# Side-chain choices in a helical minibinder against SixA

The surface that the binder covers on SixA, a phosphohistidine phosphatase from Pseudomonadaceae, is built from helices and neighbouring loops. It mixes arginines and aspartates with aromatic side chains and a few very small residues. The binder is a 71-residue miniprotein that meets this surface with two helices.

Target sequence: MKLWLLRHGEAEAYQRHDADRQLTEQGRQQVVQAAQFLLDVKFDRVLSSPYVRAKQTAELLCATLSHHGNIEIVPWLTPEDDVREVVRKLDGYPVENLLIVAHQPLLGTLASWLMDADRLHGLPMETASVACLEGDFIGAGTMQLRSLQHVRG

Starting binder sequence: NLEQILDLLEELRDTREKLRRVRRALAADEEGETEEERERRRAEQRAAIRAIARAMRFLRRKLQEAIDENQ

Backbone model:
Amino acid sequence: MKLWLLRHGEAEAYQRHDADRQLTEQGRQQVVQAAQFLLDVKFDRVLSSPYVRAKQTAELLCATLSHHGNIEIVPWLTPEDDVREVVRKLDGYPVENLLIVAHQPLLGTLASWLMDADRLHGLPMETASVACLEGDFIGAGTMQLRSLQHVRG
Amino acid sequence: NLEQILDLLEELRDTREKLRRVRRALAADEEGETEEERERRRAEQRAAIRAIARAMRFLRRKLQEAIDENQ
């Protein structure tokens, strides 16, 4: 199975509530560029953090890809959620191609945990970066990094 | 460090429980299943058991490394 990790696009610097920060125009352009890495992928499920910038990223990506599936908003993909709990939740998604749209440091820590069973280091990801992990199932140390792609600017 | 050891012990426990679930499913027949469907399902379940066993060996190695580093 393949797990696709997408960090949200660039967001505005300030909002009264962090979860309400929205994508900038540049952030929207980054998401459209990131879609070019995913043209040939058929996602079985798409999950998003409840934060506005992640939802906007998922919506724009799916629209750009003409992906017709629902975007599932889940409360356990916030920037500071525990990667072990995330893994337990993801185990309920036995599909071939799973996309999650979320944040740093969560995504980088999750990738390191899935590759190496190590929470002390994190895969570096820029805004709208796309990582692909592949393995037999989602668990600590069970997956390998297949690609890490960054958008330009 | 002790936190990493505890994380790996908990992950090993969860992975063993996953193995038990797959083994129970392998022992069971499904209603209305053809012989071909049964053979395909059993092959998939045996492959899943092998994948889980590989994951458990990796985790035991990581656990031993973490224990050795804590000395």

At the start, the binder's first helix presents acidic residues to the target's Arg84, Arg88 and Arg119, and basic ones to its Asp91. The second helix runs along the target's Asp136, Phe137, Gly141 and Asp116.

All structures and effects on binding here are computed, not measured. Each variant is made from, and compared with, the best design so far, called the reference. Substitutions are always in the binder.

## E11D

With E11D, predicted affinity decreases sharply. In the reference, the binder's Glu11 lies against the target's Trp113 and Ala140, whereas the variant has no reliable docked structure. Aspartate keeps the charge but is one methylene shorter, which suggests that reach and shape matter here.

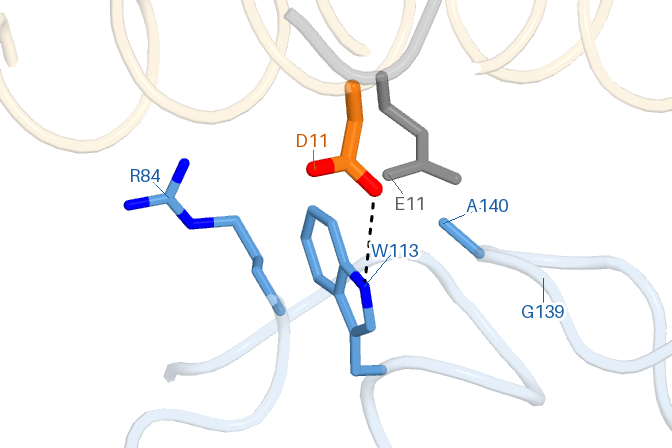
E11D near the target's Arg84, Trp113 and Ala140, with the old side chain in gray, the new one in orange and target residues in blue. Here and below, any dashes link polar atoms that lie close in one sampled model; a bond that most other predictions lack is treated as absent in the text.

## E3W and R21Y

Together, E3W and R21Y leave predicted affinity essentially unchanged. Binder residues Glu3 and Arg21 give up salt bridges to the target's Arg119 and Asp91, respectively, and neither aromatic replacement finds a lasting partner. Meanwhile, the binder's Glu11 and Asp14 gain bridges to the target's Arg84, which may compensate. The starting design remains the reference.

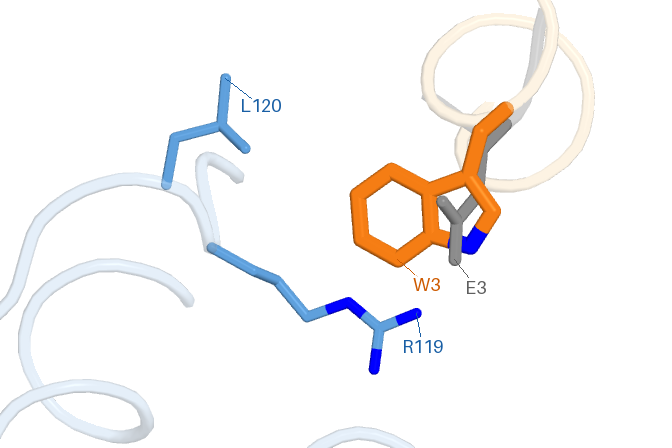
E3W beside the target's Arg119 and Leu120.

## A55S and F58N

Predicted affinity decreases greatly when A55S is combined with F58N. In the reference, the binder's Ala55 touches the target's Phe137, and its Phe58 covers the target's Asp116 and Gly141. The variant cannot be placed with confidence. Both substitutions put polar groups where nonpolar ones fit against the target, a plausible cost that cannot be divided between them.

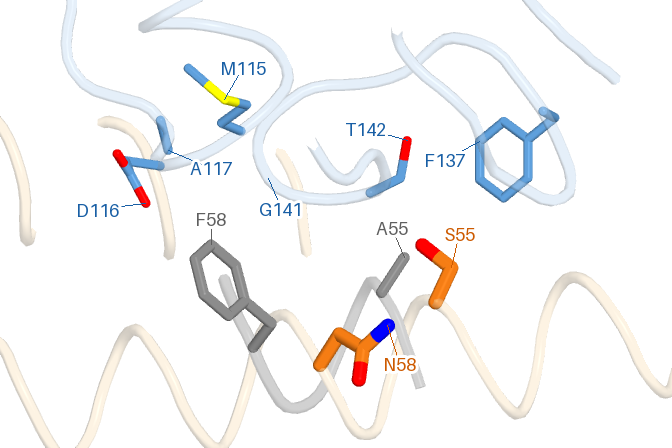
F58N and A55S with target residues including Asp116, Phe137 and Gly141.

## E10Q and F58N

Pairing E10Q with F58N also brings a large decrease in predicted affinity, and no dependable pose. Glutamine lacks the charge with which the binder's Glu10 bridges to the target's Arg84 and Arg88, while asparagine lacks the broad ring of the binder's Phe58. Suspicion falls on F58N because it appears in both this variant and the last, though it is never tested alone.

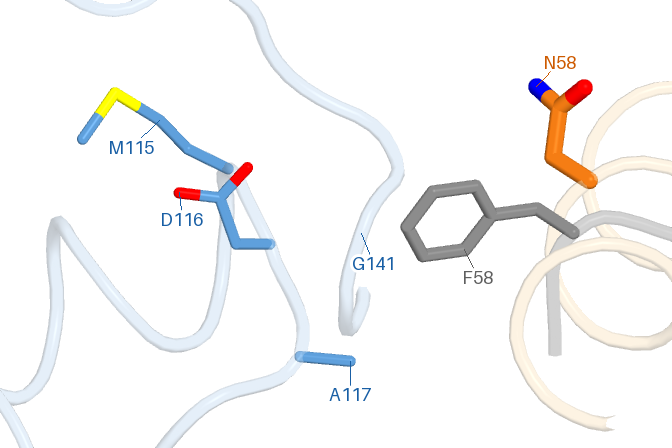
F58N near the target's Met115, Asp116, Ala117 and Gly141.

## E10K and R54Y

The variant carrying E10K and R54Y shows a steep decrease in predicted affinity. Its binding geometry is uncertain, but the reference suggests two problems. Lysine puts a positive charge where the binder's Glu10 pairs with the target's Arg84 and Arg88. Tyrosine cannot reproduce the salt bridge from the binder's Arg54 to the target's Asp136.

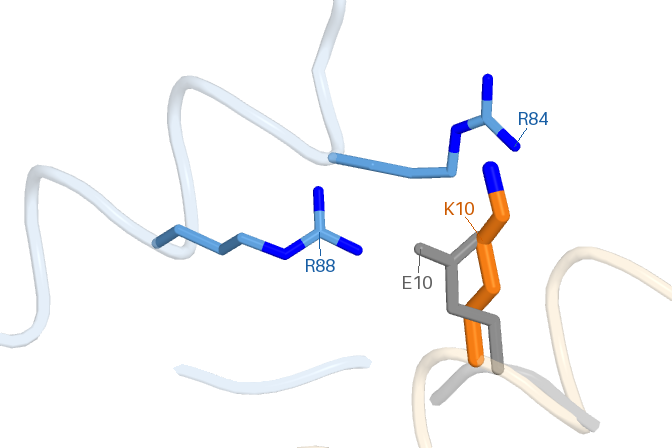
E10K beside the target's Arg84 and Arg88.

## L6I and E11Y

Under L6I and E11Y, predicted affinity decreases markedly, and no convincing complex emerges. The binder's Leu6 has no persistent contact with the target, whereas its Glu11 sits against the target's Trp113 and Ala140. E11Y is therefore the likelier cause, although β-branched isoleucine is also less favorable than leucine in a helix.

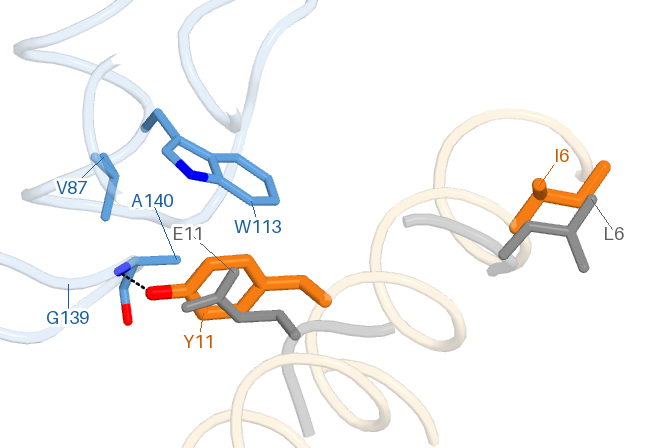
E11Y and L6I with the target's Val87, Trp113, Gly139 and Ala140.

## E11Y

On its own, E11Y decreases predicted affinity just as decisively, so L6I is not needed to explain the previous result. Again the docking is unresolved. A tyrosine ring might seem a natural partner for the target's Trp113, but the site apparently prefers glutamate's slender, flexible chain and charged tip.

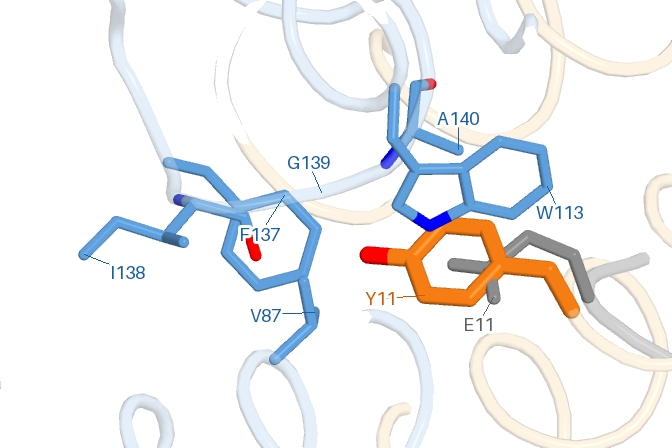
E11Y among target residues including Trp113, Phe137 and Ala140.

## E10F and E65R

Predicted affinity increases with E10F and E65R. The binder's Phe10 rests against the target's Arg84, replacing the salt bridges that Glu10 makes to Arg84 and Arg88. The bridge from the binder's Glu3 to the target's Arg119 also disappears. An aromatic face can pair well with arginine's flat, positive guanidinium group, which may explain the gain. Binder position 65 makes no stable target contact before or after, but an indirect effect of its charge reversal cannot be excluded. Both substitutions enter the new reference.

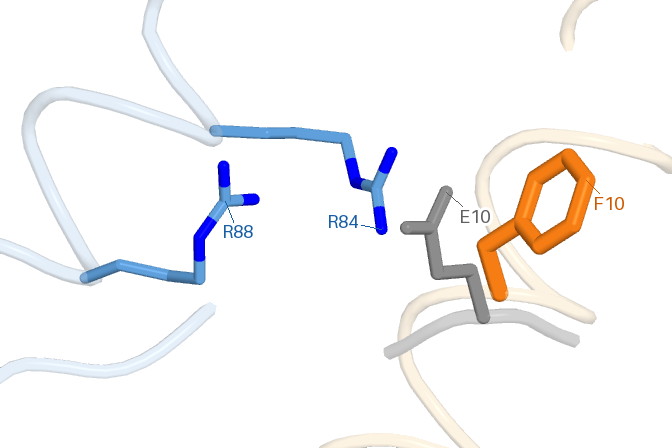
E10F next to the target's Arg84 and Arg88.

## E11Y with Phe10 and Arg65 in place

Applied to the new reference, E11Y causes a large decrease in predicted affinity and leaves the pose undetermined. Here the binder's Glu11 forms a salt bridge with the target's Arg84 as well as touching Trp113 and Ala140. Tyrosine cannot make that bridge, but it also fares poorly in the starting design, so the bridge is unlikely to be the whole explanation.

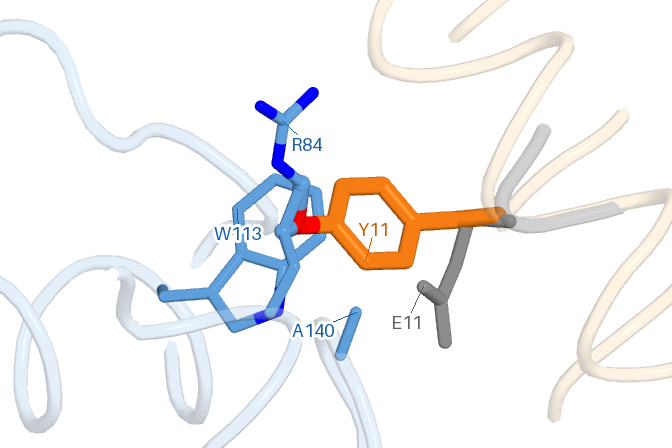
E11Y with the target's Arg84, Trp113 and Ala140.

## E11I and A51K

E11I and A51K together decrease predicted affinity severely, with no trustworthy arrangement of the chains. Isoleucine removes the charge of the binder's Glu11 and adds a branch close to the backbone. Lysine could in principle pair with the target's Asp136, but the binder's Ala51 already touches that residue and Phe137, so room may be limited. Either substitution could be responsible.

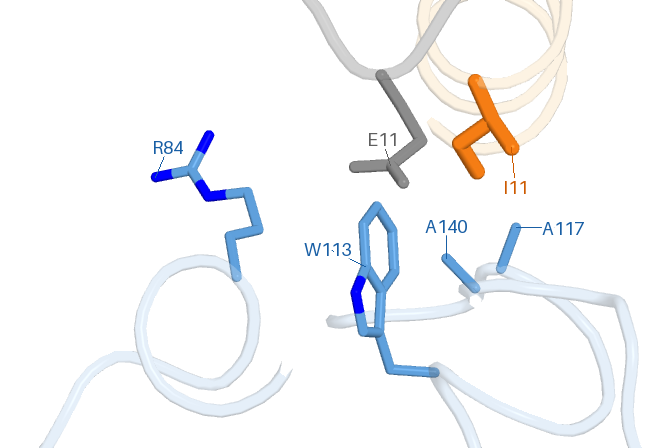
E11I near the target's Arg84, Trp113, Ala117 and Ala140.

## F10L and A51F

A large decrease in predicted affinity follows F10L and A51F. Leucine stays hydrophobic but offers the target's Arg84 no aromatic face. Phenylalanine at binder position 51, like lysine, is much larger than the alanine that fits against the target's Asp136 and Phe137. Crowding is plausible, although the variant yields no reliable structure in which to check it.

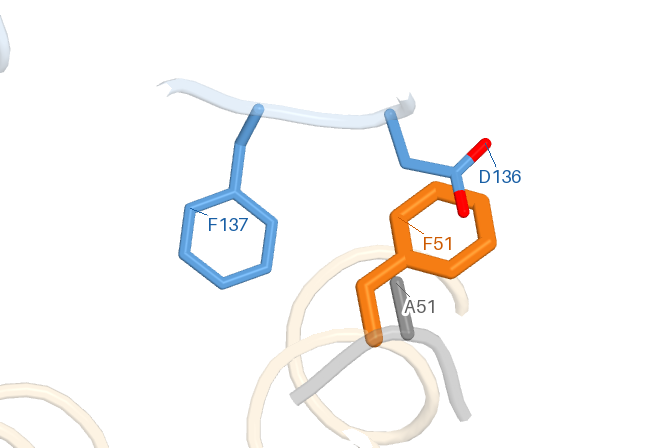
A51F beside the target's Asp136 and Phe137.

## I52E and L59Y

With I52E and L59Y, predicted affinity again decreases strongly, and the binder has no well-defined position. In the reference, the binder's Ile52 contacts the target's Phe137, and its Leu59 only grazes the target's Ala117 and Ala140. A carboxylate is probably a poor neighbour for the phenyl ring, and tyrosine may not fit where leucine does.

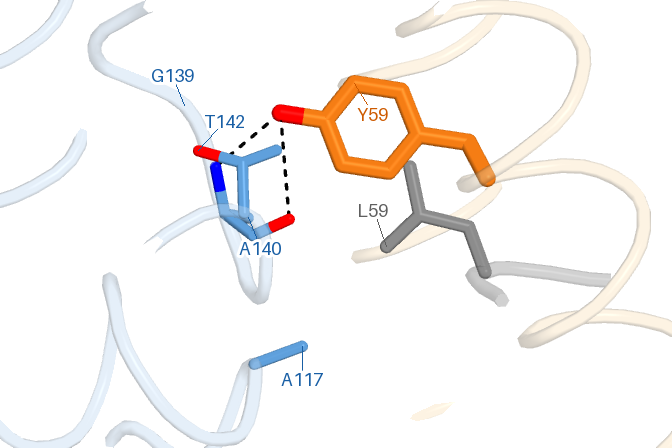
L59Y near the target's Ala117, Gly139, Ala140 and Thr142.

## A48L

The single substitution A48L increases predicted affinity. The binder's Ala48 makes no sustained contact with the target, but Leu48 reaches the target's Phe137. It joins the binder's Lys18, Ala51, Ile52 and Ala55 around that ring. Leucine suits a helix and probably buries more nonpolar surface without displacing existing contacts. This variant becomes the reference.

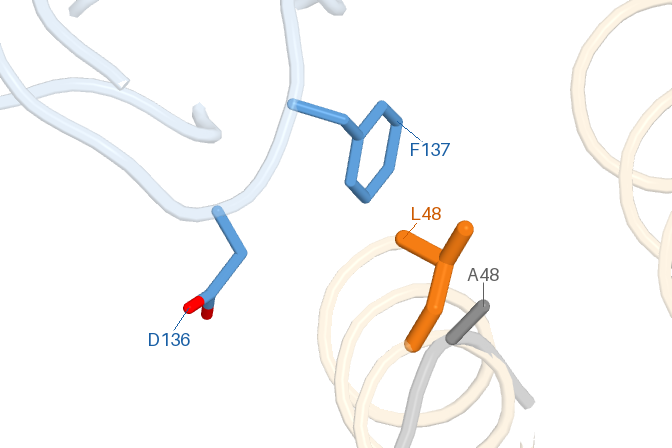
A48L with the target's Asp136 and Phe137.

## E11Y and E44S

Introducing E11Y and E44S decreases predicted affinity substantially and gives no credible pose. The binder's Glu44 has no regular partner on the target, while its Glu11 still lies against the target's Trp113 and Ala140. The earlier results for E11Y alone make it the probable cause.

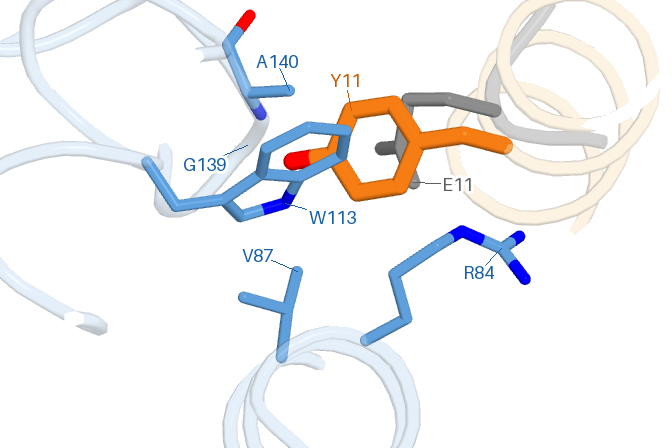
E11Y, with the variant laid onto the earlier design's pose, near the target's Arg84, Trp113 and Ala140.

## D7R and R21I

Predicted affinity decreases heavily for D7R with R21I, and the mode of binding is left uncertain. In the reference, the binder's Asp7 touches the target's Arg84 and Trp113 and bridges to Arg119, so an arginine here would probably be repelled. R21I removes the bridge to the target's Asp91. That loss is tolerated in the variant with R21Y, which points tentatively to D7R as the greater problem.

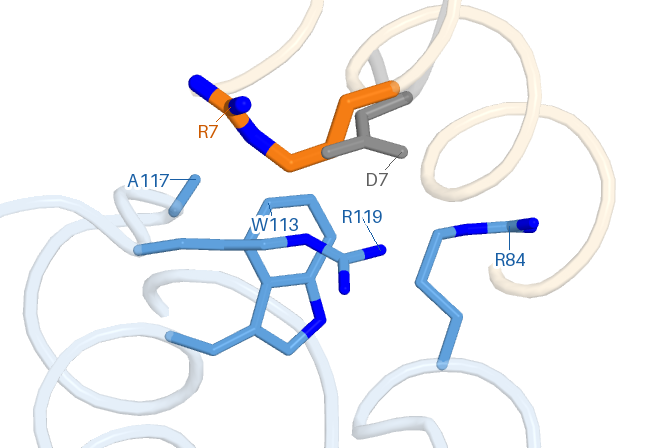
D7R, with the variant laid onto the earlier design's pose, near the target's Arg84, Trp113 and Arg119.

## F10E and E11Y

Combining F10E with E11Y produces a large decrease in predicted affinity. This time the contacts can be read. The binder's Glu10 bridges to the target's Arg84 in place of the ring contact, and its Glu3 regains the target's Arg119. The binder's Tyr11 lies against the target's Trp113, Gly139 and Ala140, with a hydrogen bond to the Ala140 backbone. These plausible contacts do not explain the decrease, and they show that added contacts need not mean a better design.

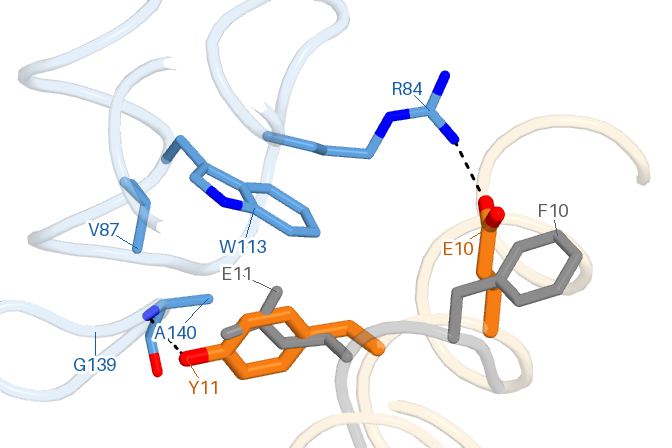
E11Y and F10E with target residues including Arg84, Trp113 and Ala140.

## F10E and F58Y

For F10E with F58Y, predicted affinity decreases, though less drastically. The binder's Glu10 bridges to the target's Arg84 and Arg88, and its Tyr58 stays against the target's Gly141 while hydrogen bonding to the Asp116 backbone. Elsewhere, the binder's Glu3 recovers its bridge to the target's Arg119, and its Glu11 gains a hydrogen bond to the target's Ala140 backbone. However, the binder's Lys62 loses its packing against the target's Asp116. The result fits a preference for phenylalanine at position 10, but F58Y may share the cost. The reference stands.

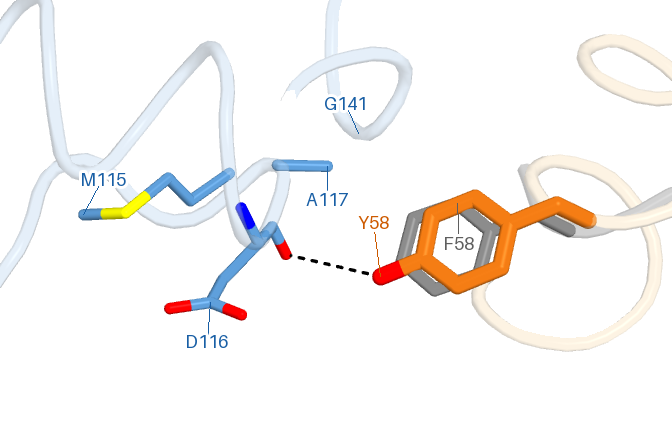
F58Y near the target's Met115, Asp116, Ala117 and Gly141.

## The resulting design

The best design carries E10F, A48L and E65R. Its predicted affinity is far higher than that of the starting design, and its interface is modelled with confidence.

Final binder sequence: NLEQILDLLFELRDTREKLRRVRRALAADEEGETEEERERRRAEQRALIRAIARAMRFLRRKLQRAIDENQ

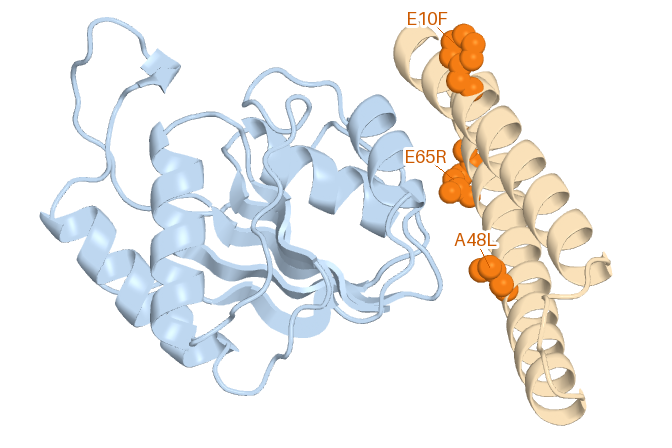
The whole final complex, with the target in pale blue, the binder in pale orange and side chains that differ from the start as orange spheres.

## What this target wants from a binder

On the binder's first helix, the predictions favor glutamate at position 11, against the target's Trp113 and Ala140. Aspartate and tyrosine each fare poorly there as single substitutions. The best design keeps Asp7 and Asp14 opposite the target's Arg119 and Arg88, and Lys18 and Arg21 opposite its Asp91, although the bridges from positions 3 and 21 appear dispensable. Phenylalanine seems preferable at position 10, beside the target's Arg84, but that evidence comes only from paired substitutions.

On the second helix, the predictions favor nonpolar side chains around the target's Phe137, most clearly leucine at position 48. Paired substitutions also support keeping small alanines at 51 and 55, isoleucine at 52, Arg54 opposite the target's Asp136, and Phe58 over its Asp116 and Gly141. Nearby, the binder's Lys62 hydrogen bonds to the backbone of the target's Asp116.

The predictions argue against replacing the binder's Glu11 and, less directly, against positive charge at positions 7 and 10, bulk at 51, and polar side chains at 52, 55 and 58.